# Replacements in a minibinder against an Oxalobacteraceae neck protein

Target, a neck protein from Oxalobacteraceae: MASMSFSMQIAEFIAKTKANQDLVVRAITLKIDNKLVQRSPVGDAKYWKSKPPPGYTGGRFRANWQLSIGSPTAGVRDLIDKDGSATIAAHGSVISTAKAGDVIYLVNNLPYAKRIEEGWSRQAPVGVVALTVVEFRTIVDNAVNGVRDGTTASEFAQGYSTYKL

Starting binder: SKAVKKAQKEAEKYTKKYLKALKENRAAEAKALELIASGKYSEAELKKLKKKIKKLSDKINKALFKIFKDIDFIIS

Predicted structure:
Amino acid sequence: MASMSFSMQIAEFIAKTKANQDLVVRAITLKIDNKLVQRSPVGDAKYWKSKPPPGYTGGRFRANWQLSIGSPTAGVRDLIDKDGSATIAAHGSVISTAKAGDVIYLVNNLPYAKRIEEGWSRQAPVGVVALTVVEFRTIVDNAVNGVRDGTTASEFAQGYSTYKL
Amino acid sequence: SKAVKKAQKEAEKYTKKYLKALKENRAAEAKALELIASGKYSEAELKKLKKKIKKLSDKINKALFKIFKDIDFIIS
């Protein structure tokens, strides 16, 4: 085992390098997804600064975060997910196929999504996306470190829906 | 907003650098694997390719740190 040929050592290094690049992308995407969904308000009309938008229902905003590879998802979904866990689990299935170099989209197409980001709900006075953006550097640092020390590989072996941030 | 548009432009710049470095990394990996499969290589040649692959891998990770503003959050 310790006497692997030089060419086999190079082949193993290449395979590990490629695998680690994919794991970094998946870890970053999972953490961003979790933060966006969990920071999204579970709507309550009394927290709006004015009249709430039509169709403002608790859990609808969280359920309408849609994650895709290669092209953004259009339209809205008639779903409710108050704790966000089913939404995050569904995204985990897509993320498990992500590879380095993929373009990953995470969109919310609800007609009032911009108003939520602008702070019209007192439950999210500075929005959701803005709070996540300020953490991007930390998210990337944590993802790279977790891949380097093997933690991410161990966590993903248990399934992407059970990944703990 | 103006700050969001500036961040999008920077994300596009570093995304291009990331993809270019990734493409070059994959080409170097493919060449190294091709040489290994053929059996027609020197250890110096493979060692040079390993060094190139490591340098490109570091460049890829650096570009990722710069992209963190490139996540395109579409709110309609």

All structures and binding outcomes here were computed, not measured.

## Mutant 1: Y41F and I75T

The binder with Y41F and I75T was predicted to bind about as avidly as the starting design, which was retained. Binder Phe41 still touched target Ser7 but lacked the hydroxyl to hydrogen-bond with it. Binder Ile75 had rested against target Ala113, Glu117 and Val129, whereas the smaller threonine only grazed Asn108 and Ala113. Why these losses cost so little was unclear.

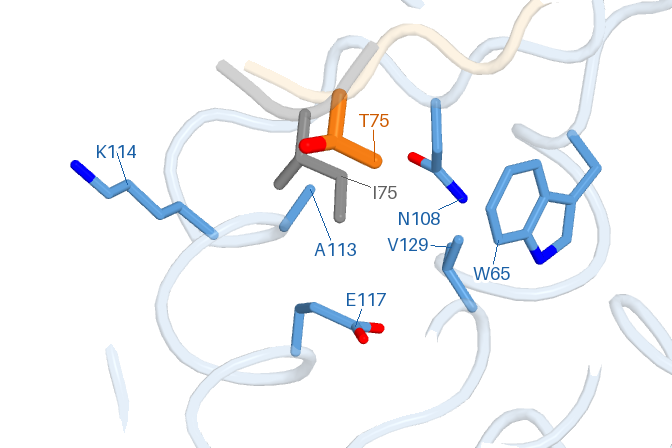
I75T near target Ala113, Glu117 and Val129, with the old side chain gray, the new one orange and target residues blue. Throughout, dashed lines are the polar contacts of just the one model drawn; the text counts only contacts that most of the models share.

## Mutant 2: R26W, L33A and E43Y

When R26W, L33A and E43Y were applied, predicted binding went down. Binder Arg26 had hydrogen-bonded to target Gln21, Leu33 had covered target Ala11 and Ile14, and Glu43 had touched target Phe6. The mutant could not be placed reliably, so its contacts were unknown.

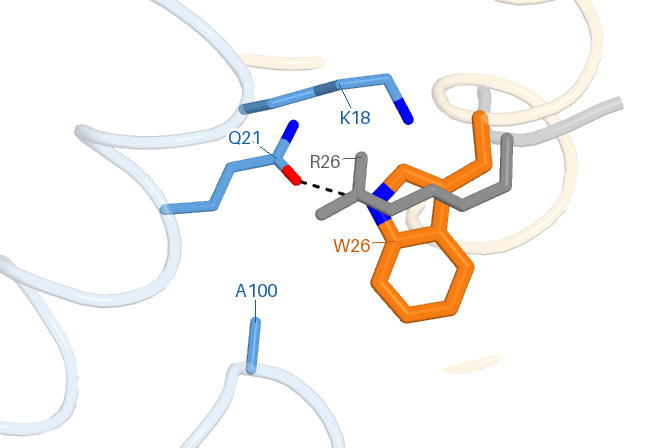
R26W near target Lys18, Gln21 and Ala100.

## Mutant 3: L22I, K50S and F68Q

Together, L22I, K50S and F68Q lowered predicted affinity. Binder Leu22 had contacted target Ala100, Lys50 had lain along target Ile10 and Phe13, and Phe68 had met target Phe136 and Val140. Shorter or more polar side chains may have covered these nonpolar patches poorly, but no dependable model of the complex emerged.

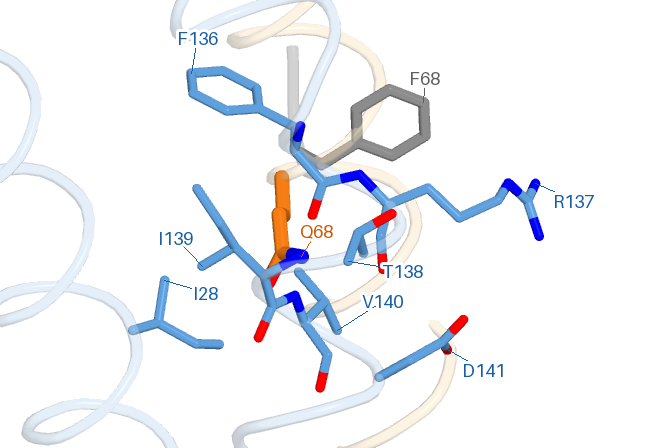
F68Q, laid onto the earlier design's pose, near target Phe136 and Val140.

## Mutant 4: N25Q and D72M

For N25Q and D72M, the prediction was better binding, and both were carried forward. Binder Gln25, one carbon longer than asparagine, reached target Gln21 with a hydrogen bond. Binder Asp72 had lacked a stable partner, but methionine lay against target Val103 and Tyr105 while its backbone paired with Ile104 and Leu106. A nonpolar side chain plausibly helped the two strands meet, though either replacement could have supplied the gain.

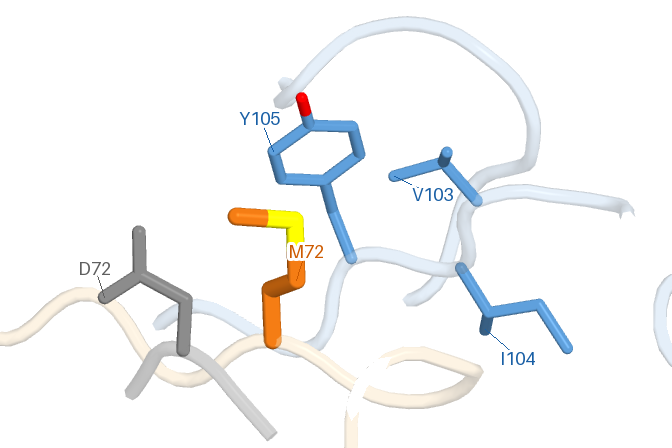
D72M beside target Val103, Ile104 and Tyr105.

## Mutant 5: D70L and I74Q

With D70L and I74Q, the binder was expected to bind more avidly than the best design so far, and it took that place. Both positions kept their backbone hydrogen bonds, to target Ile104 and Asn108 respectively. Binder position 70 lost contact with target Val25, and Gln74 kept target Val107 but gave up Pro72 and Tyr105. The contacts did not explain the gain; removing a charge near nonpolar surface may have helped.

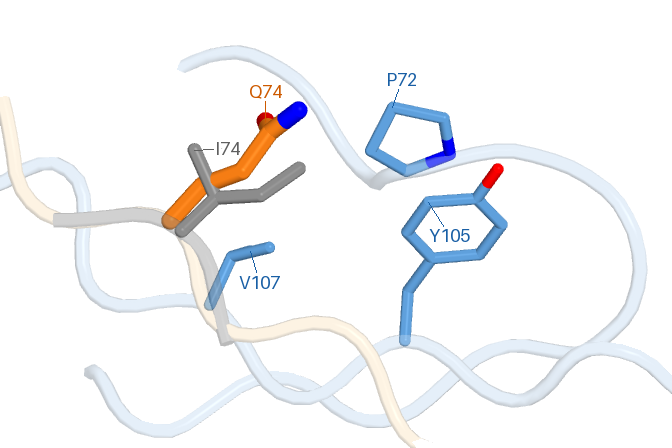
I74Q near target Pro72, Tyr105 and Val107.

## Mutant 6: K50L, M72K and S76N

Once K50L, M72K and S76N were introduced, computed binding fell. Binder Leu50 retained target Phe13 but lost Ile10. Binder Lys72 preserved the strand pairing while placing a charge beside target Val103 and Tyr105. Binder Asn76 exchanged a backbone hydrogen bond with target Lys114 for one with Asn108. No single cause could be separated out.

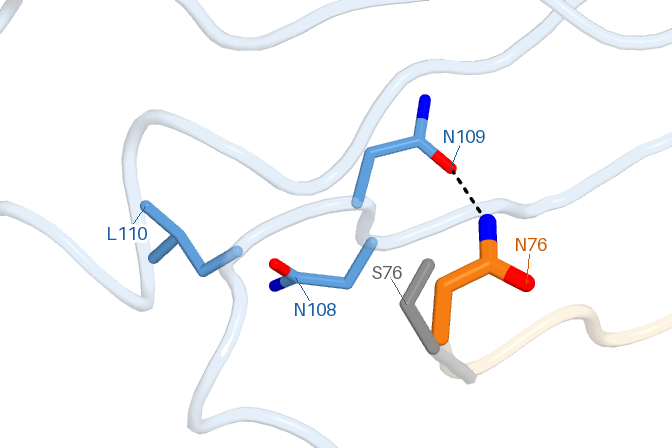
S76N beside target Asn108 and Asn109.

## Mutant 7: Y18A, I53F and I71L

The combination of Y18A, I53F and I71L sharply lowered predicted affinity. Binder Tyr18 had hydrogen-bonded to the backbone of target Gly101, which an alanine side chain cannot do. Binder Ile53 had fitted against target Phe13 and Ile14, and Ile71 against target Thr29 and Ile104. With all three sites altered, the binder's placement became uncertain.

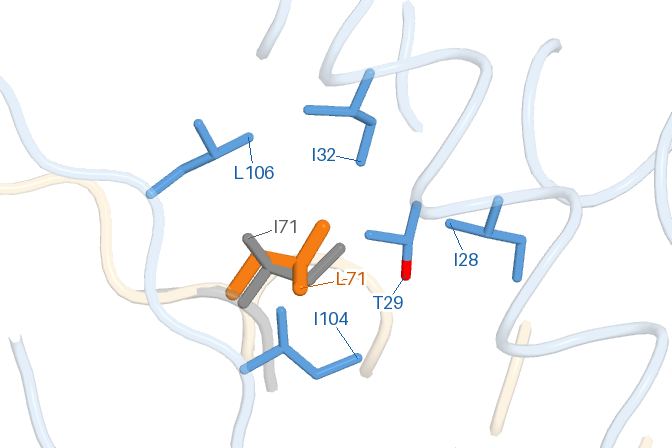
I71L near target Thr29, Ile32 and Ile104.

## Mutant 8: I53M and F65R

In short, I53M and F65R meant worse predicted binding. Binder Met53 touched target Phe13 and Ile14, as isoleucine had. Binder Arg65 added a salt bridge to the existing contact with target Asp141, but also approached the positive Arg148. That repulsion, or methionine's greater flexibility, may have outweighed the bridge.

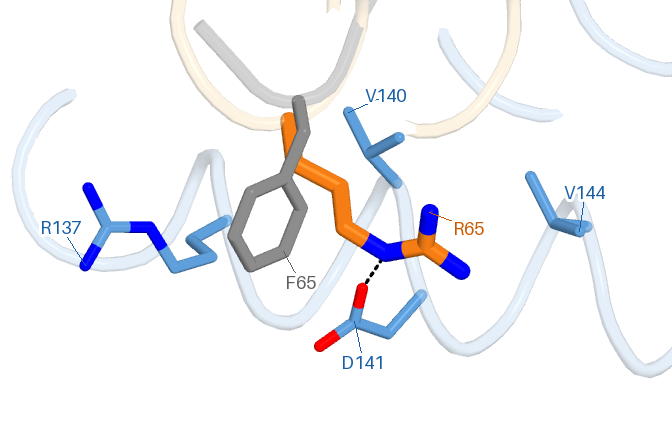
F65R near target Val140 and Asp141.

## Mutant 9: Q25T and E43Y

The binder with Q25T and E43Y was predicted to bind far less avidly than the best design so far. Binder Thr25, apparently too short, lost the hydrogen bond to target Gln21, while Tyr43 simply kept glutamate's contact with target Phe6. Elsewhere, binder Ser76 lost its backbone bond to target Lys114.

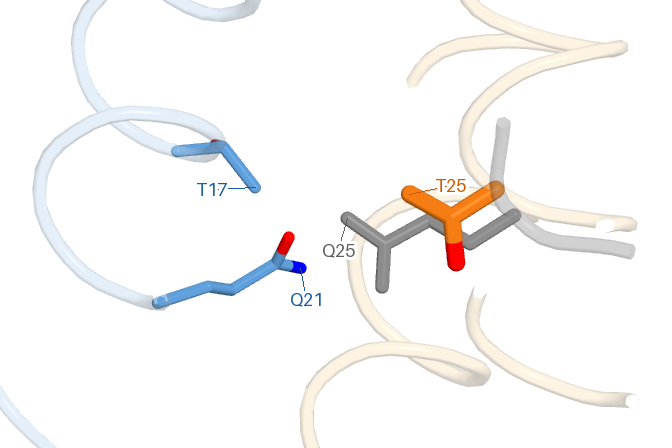
Q25T near target Thr17 and Gln21.

## Mutant 10: R26E, K47R and F65L

When R26E, K47R and F65L were applied, modelled binding dropped steeply. Binder Glu26 lost arginine's contacts with target Lys18 and Gln21, perhaps for lack of reach. Binder Arg47 stayed against target Phe6, and Leu65 touched target Val140 as well as Asp141. A new salt bridge from binder Glu29 to target Lys18 evidently did not compensate.

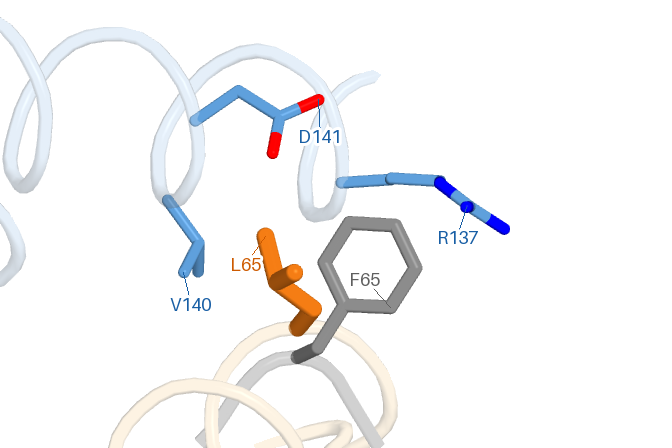
F65L near target Arg137, Val140 and Asp141.

## Mutant 11: I60V, F65R and S76N

Together, I60V, F65R and S76N raised predicted affinity, and all three were kept. Binder Val60, like isoleucine, only brushed target Gln21. Binder Arg65 again formed a salt bridge with target Asp141, now without the close approach to Arg148. Binder Asn76 paired with the backbone of target Asn108 in place of Lys114, and Leu64 gained contact with target Ile28. F65R and S76N had each appeared in a losing mutant, so the accompanying replacements seemed to matter.

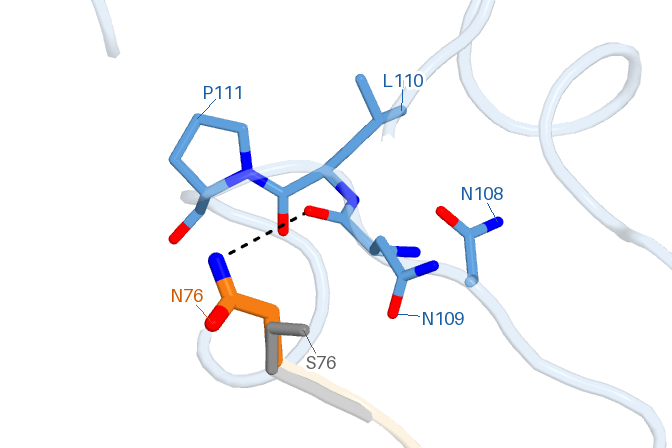
S76N near target Asn108, Asn109 and Pro111.

## Mutant 12: K50V, K54W and F73W

For K50V, K54W and F73W, the prediction was much worse binding. Binder Val50 retained target Ile10 and Phe13, and Trp54 leaned on target Phe13, which lysine had only skimmed. Binder Phe73 had nestled among target Ile32, Leu36, Leu106, Val129 and Val133. Tryptophan kept only Ile32 and Val129, suggesting that its larger ring fitted this pocket poorly.

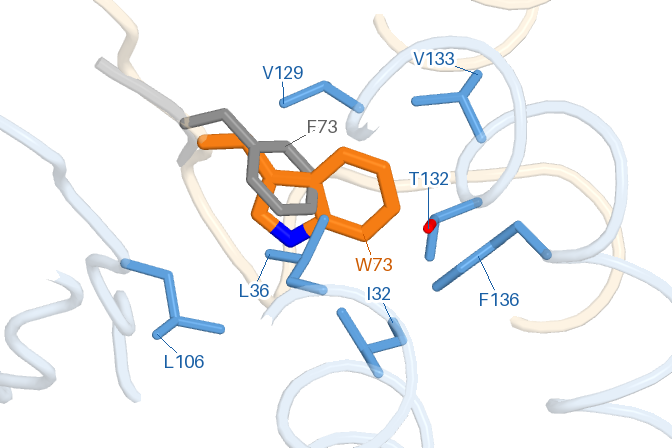
F73W with target Ile32, Leu36, Leu106, Val129 and Val133.

## Mutant 13: I36S and L70M

With I36S and L70M, the binder was expected to bind far less avidly than the best design so far. Binder Ser36 kept target Ser7 but lost Ile10. Binder Leu70 had no consistent partner in the latest model, whereas methionine touched target Val25 and made a backbone bond with Ile104. Uncovering Ile10 therefore seemed the likelier cause.

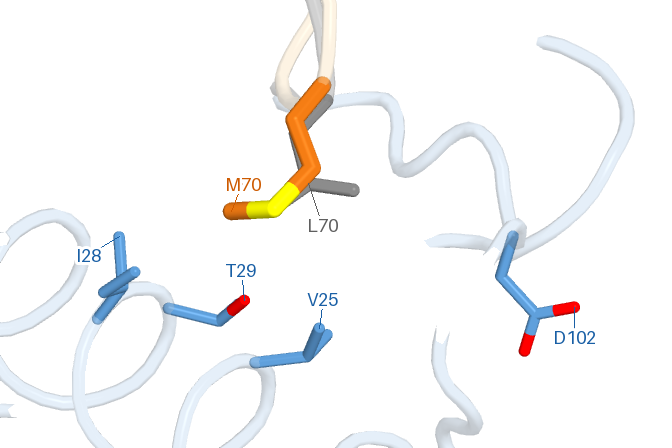
L70M near target Val25, Ile28 and Thr29.

## Mutant 14: E29R, Y41V and E43F

Once E29R, Y41V and E43F were introduced, predicted binding went down. Binder Arg29 gained a hydrogen bond to target Gln21, but binder Arg26 left target Lys18 and Gln21 for the backbone of Ala100, as though the arginines competed. Binder position 41 remained marginal, and Phe43 kept the contact with target Phe6 while binder Lys47 lost it.

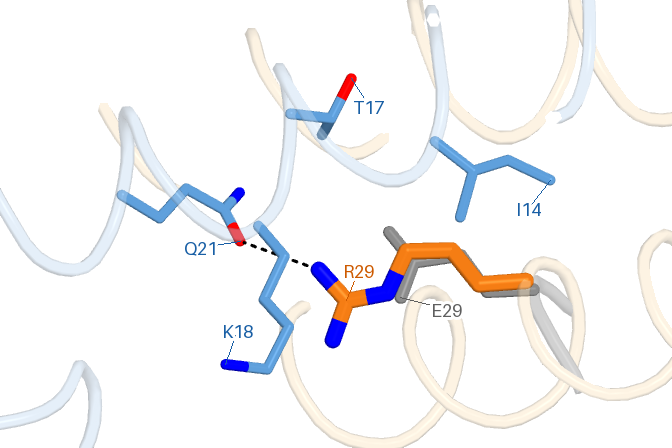
E29R near target Ile14, Lys18 and Gln21.

## Mutant 15: Q25L, F68I and I75Y

The combination of Q25L, F68I and I75Y greatly reduced computed affinity. Binder Leu25 had no amide to hydrogen-bond with target Gln21, and neighboring Arg26 lost its bond there too. Binder Ile68 scarcely reached target Phe136, which phenylalanine had touched, and the bulkier Tyr75 lost target Val129.

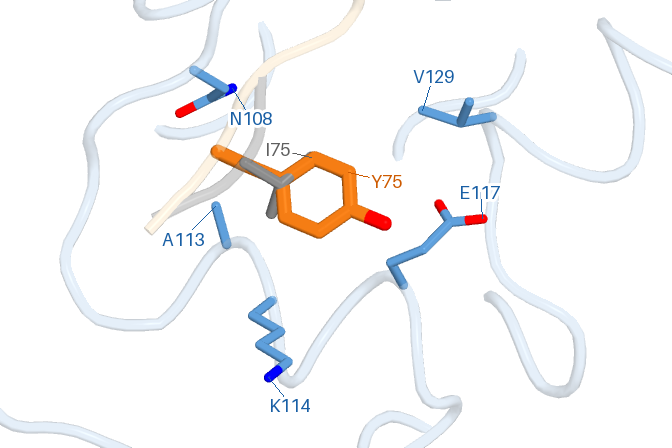
I75Y near target Ala113, Lys114, Glu117 and Val129.

## Mutant 16: V4A, T15Q and F68G

In short, V4A, T15Q and F68G meant better predicted binding, and all were carried forward. Binder position 4 made no lasting contact before or after, Gln15 newly grazed target Val103, and Gly68 surrendered most of the contact with target Phe136. These contacts did not account for the gain, although glycine may have let the binder's loop settle more easily.

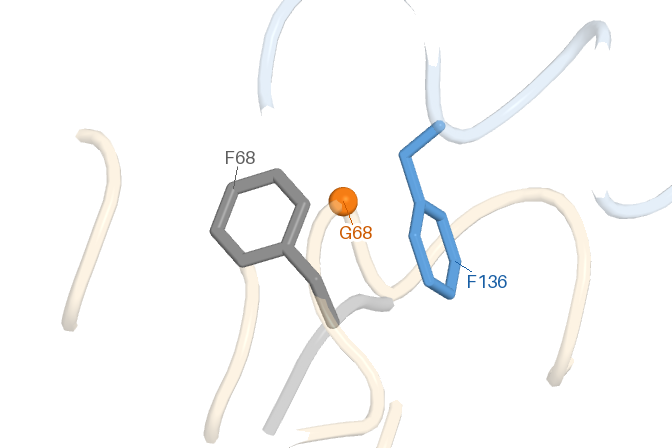
F68G near target Phe136, with the old binder laid onto the new pose.

## Mutant 17: K31E, L33E and I53M

The binder with K31E, L33E and I53M was predicted to bind less avidly than the best design so far. Binder position 31 stayed out of the interface, and Met53 retained target Phe13 and Ile14. Binder Glu33 gained a salt bridge to target Lys18 but lost Ala11 and put a charge beside Ile14, possibly a poor trade.

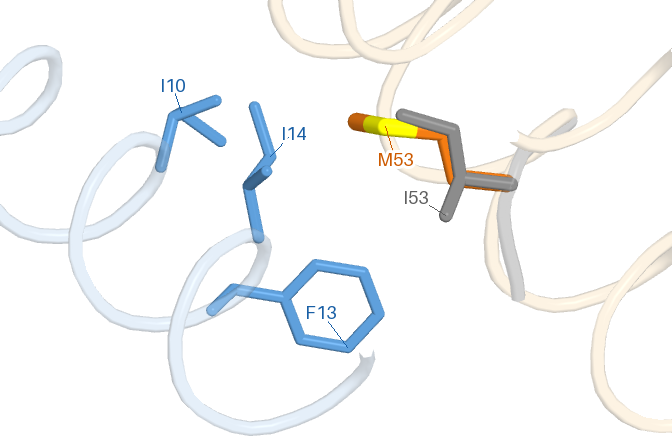
I53M near target Ile10, Phe13 and Ile14.

## The final design and what the predictions favored

Mutant 16 was the best overall, with a confidently modelled interface and far better predicted binding than the start. It carried V4A, T15Q, N25Q, I60V, F65R, F68G, D70L, D72M, I74Q and S76N.

Final binder: SKAAKKAQKEAEKYQKKYLKALKEQRAAEAKALELIASGKYSEAELKKLKKKIKKLSDKVNKALRKIGKLIMFQIN

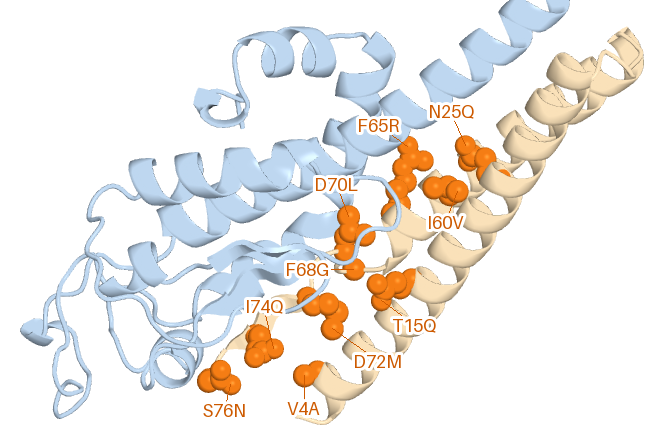
The final complex, with the target pale blue, the binder pale orange and side chains that differ from the start as orange spheres.

Because replacements always came in groups, individual preferences remained inferences. Along the target helix from Phe6 to Ile14, the predictions favored aliphatic binder residues Leu33, Ile36, Leu46 and Ile53, plus the long chain of Lys50. Target Gln21 suited long hydrogen-bonding partners, binder Gln25 and Arg26, while target Asp141 accepted binder Arg65.

Along target Ile104 to Asn108, the predictions favored backbone pairing with binder Met72 and Gln74, an uncharged position 70, and nonpolar anchors at binder Ile71, Phe73 and Ile75. They argued against shortening binder position 25 or removing its amide, replacing Arg26, Lys50 or Ile53, putting small or polar residues at 33 and 36, and introducing large rings at 43, 73 or 75.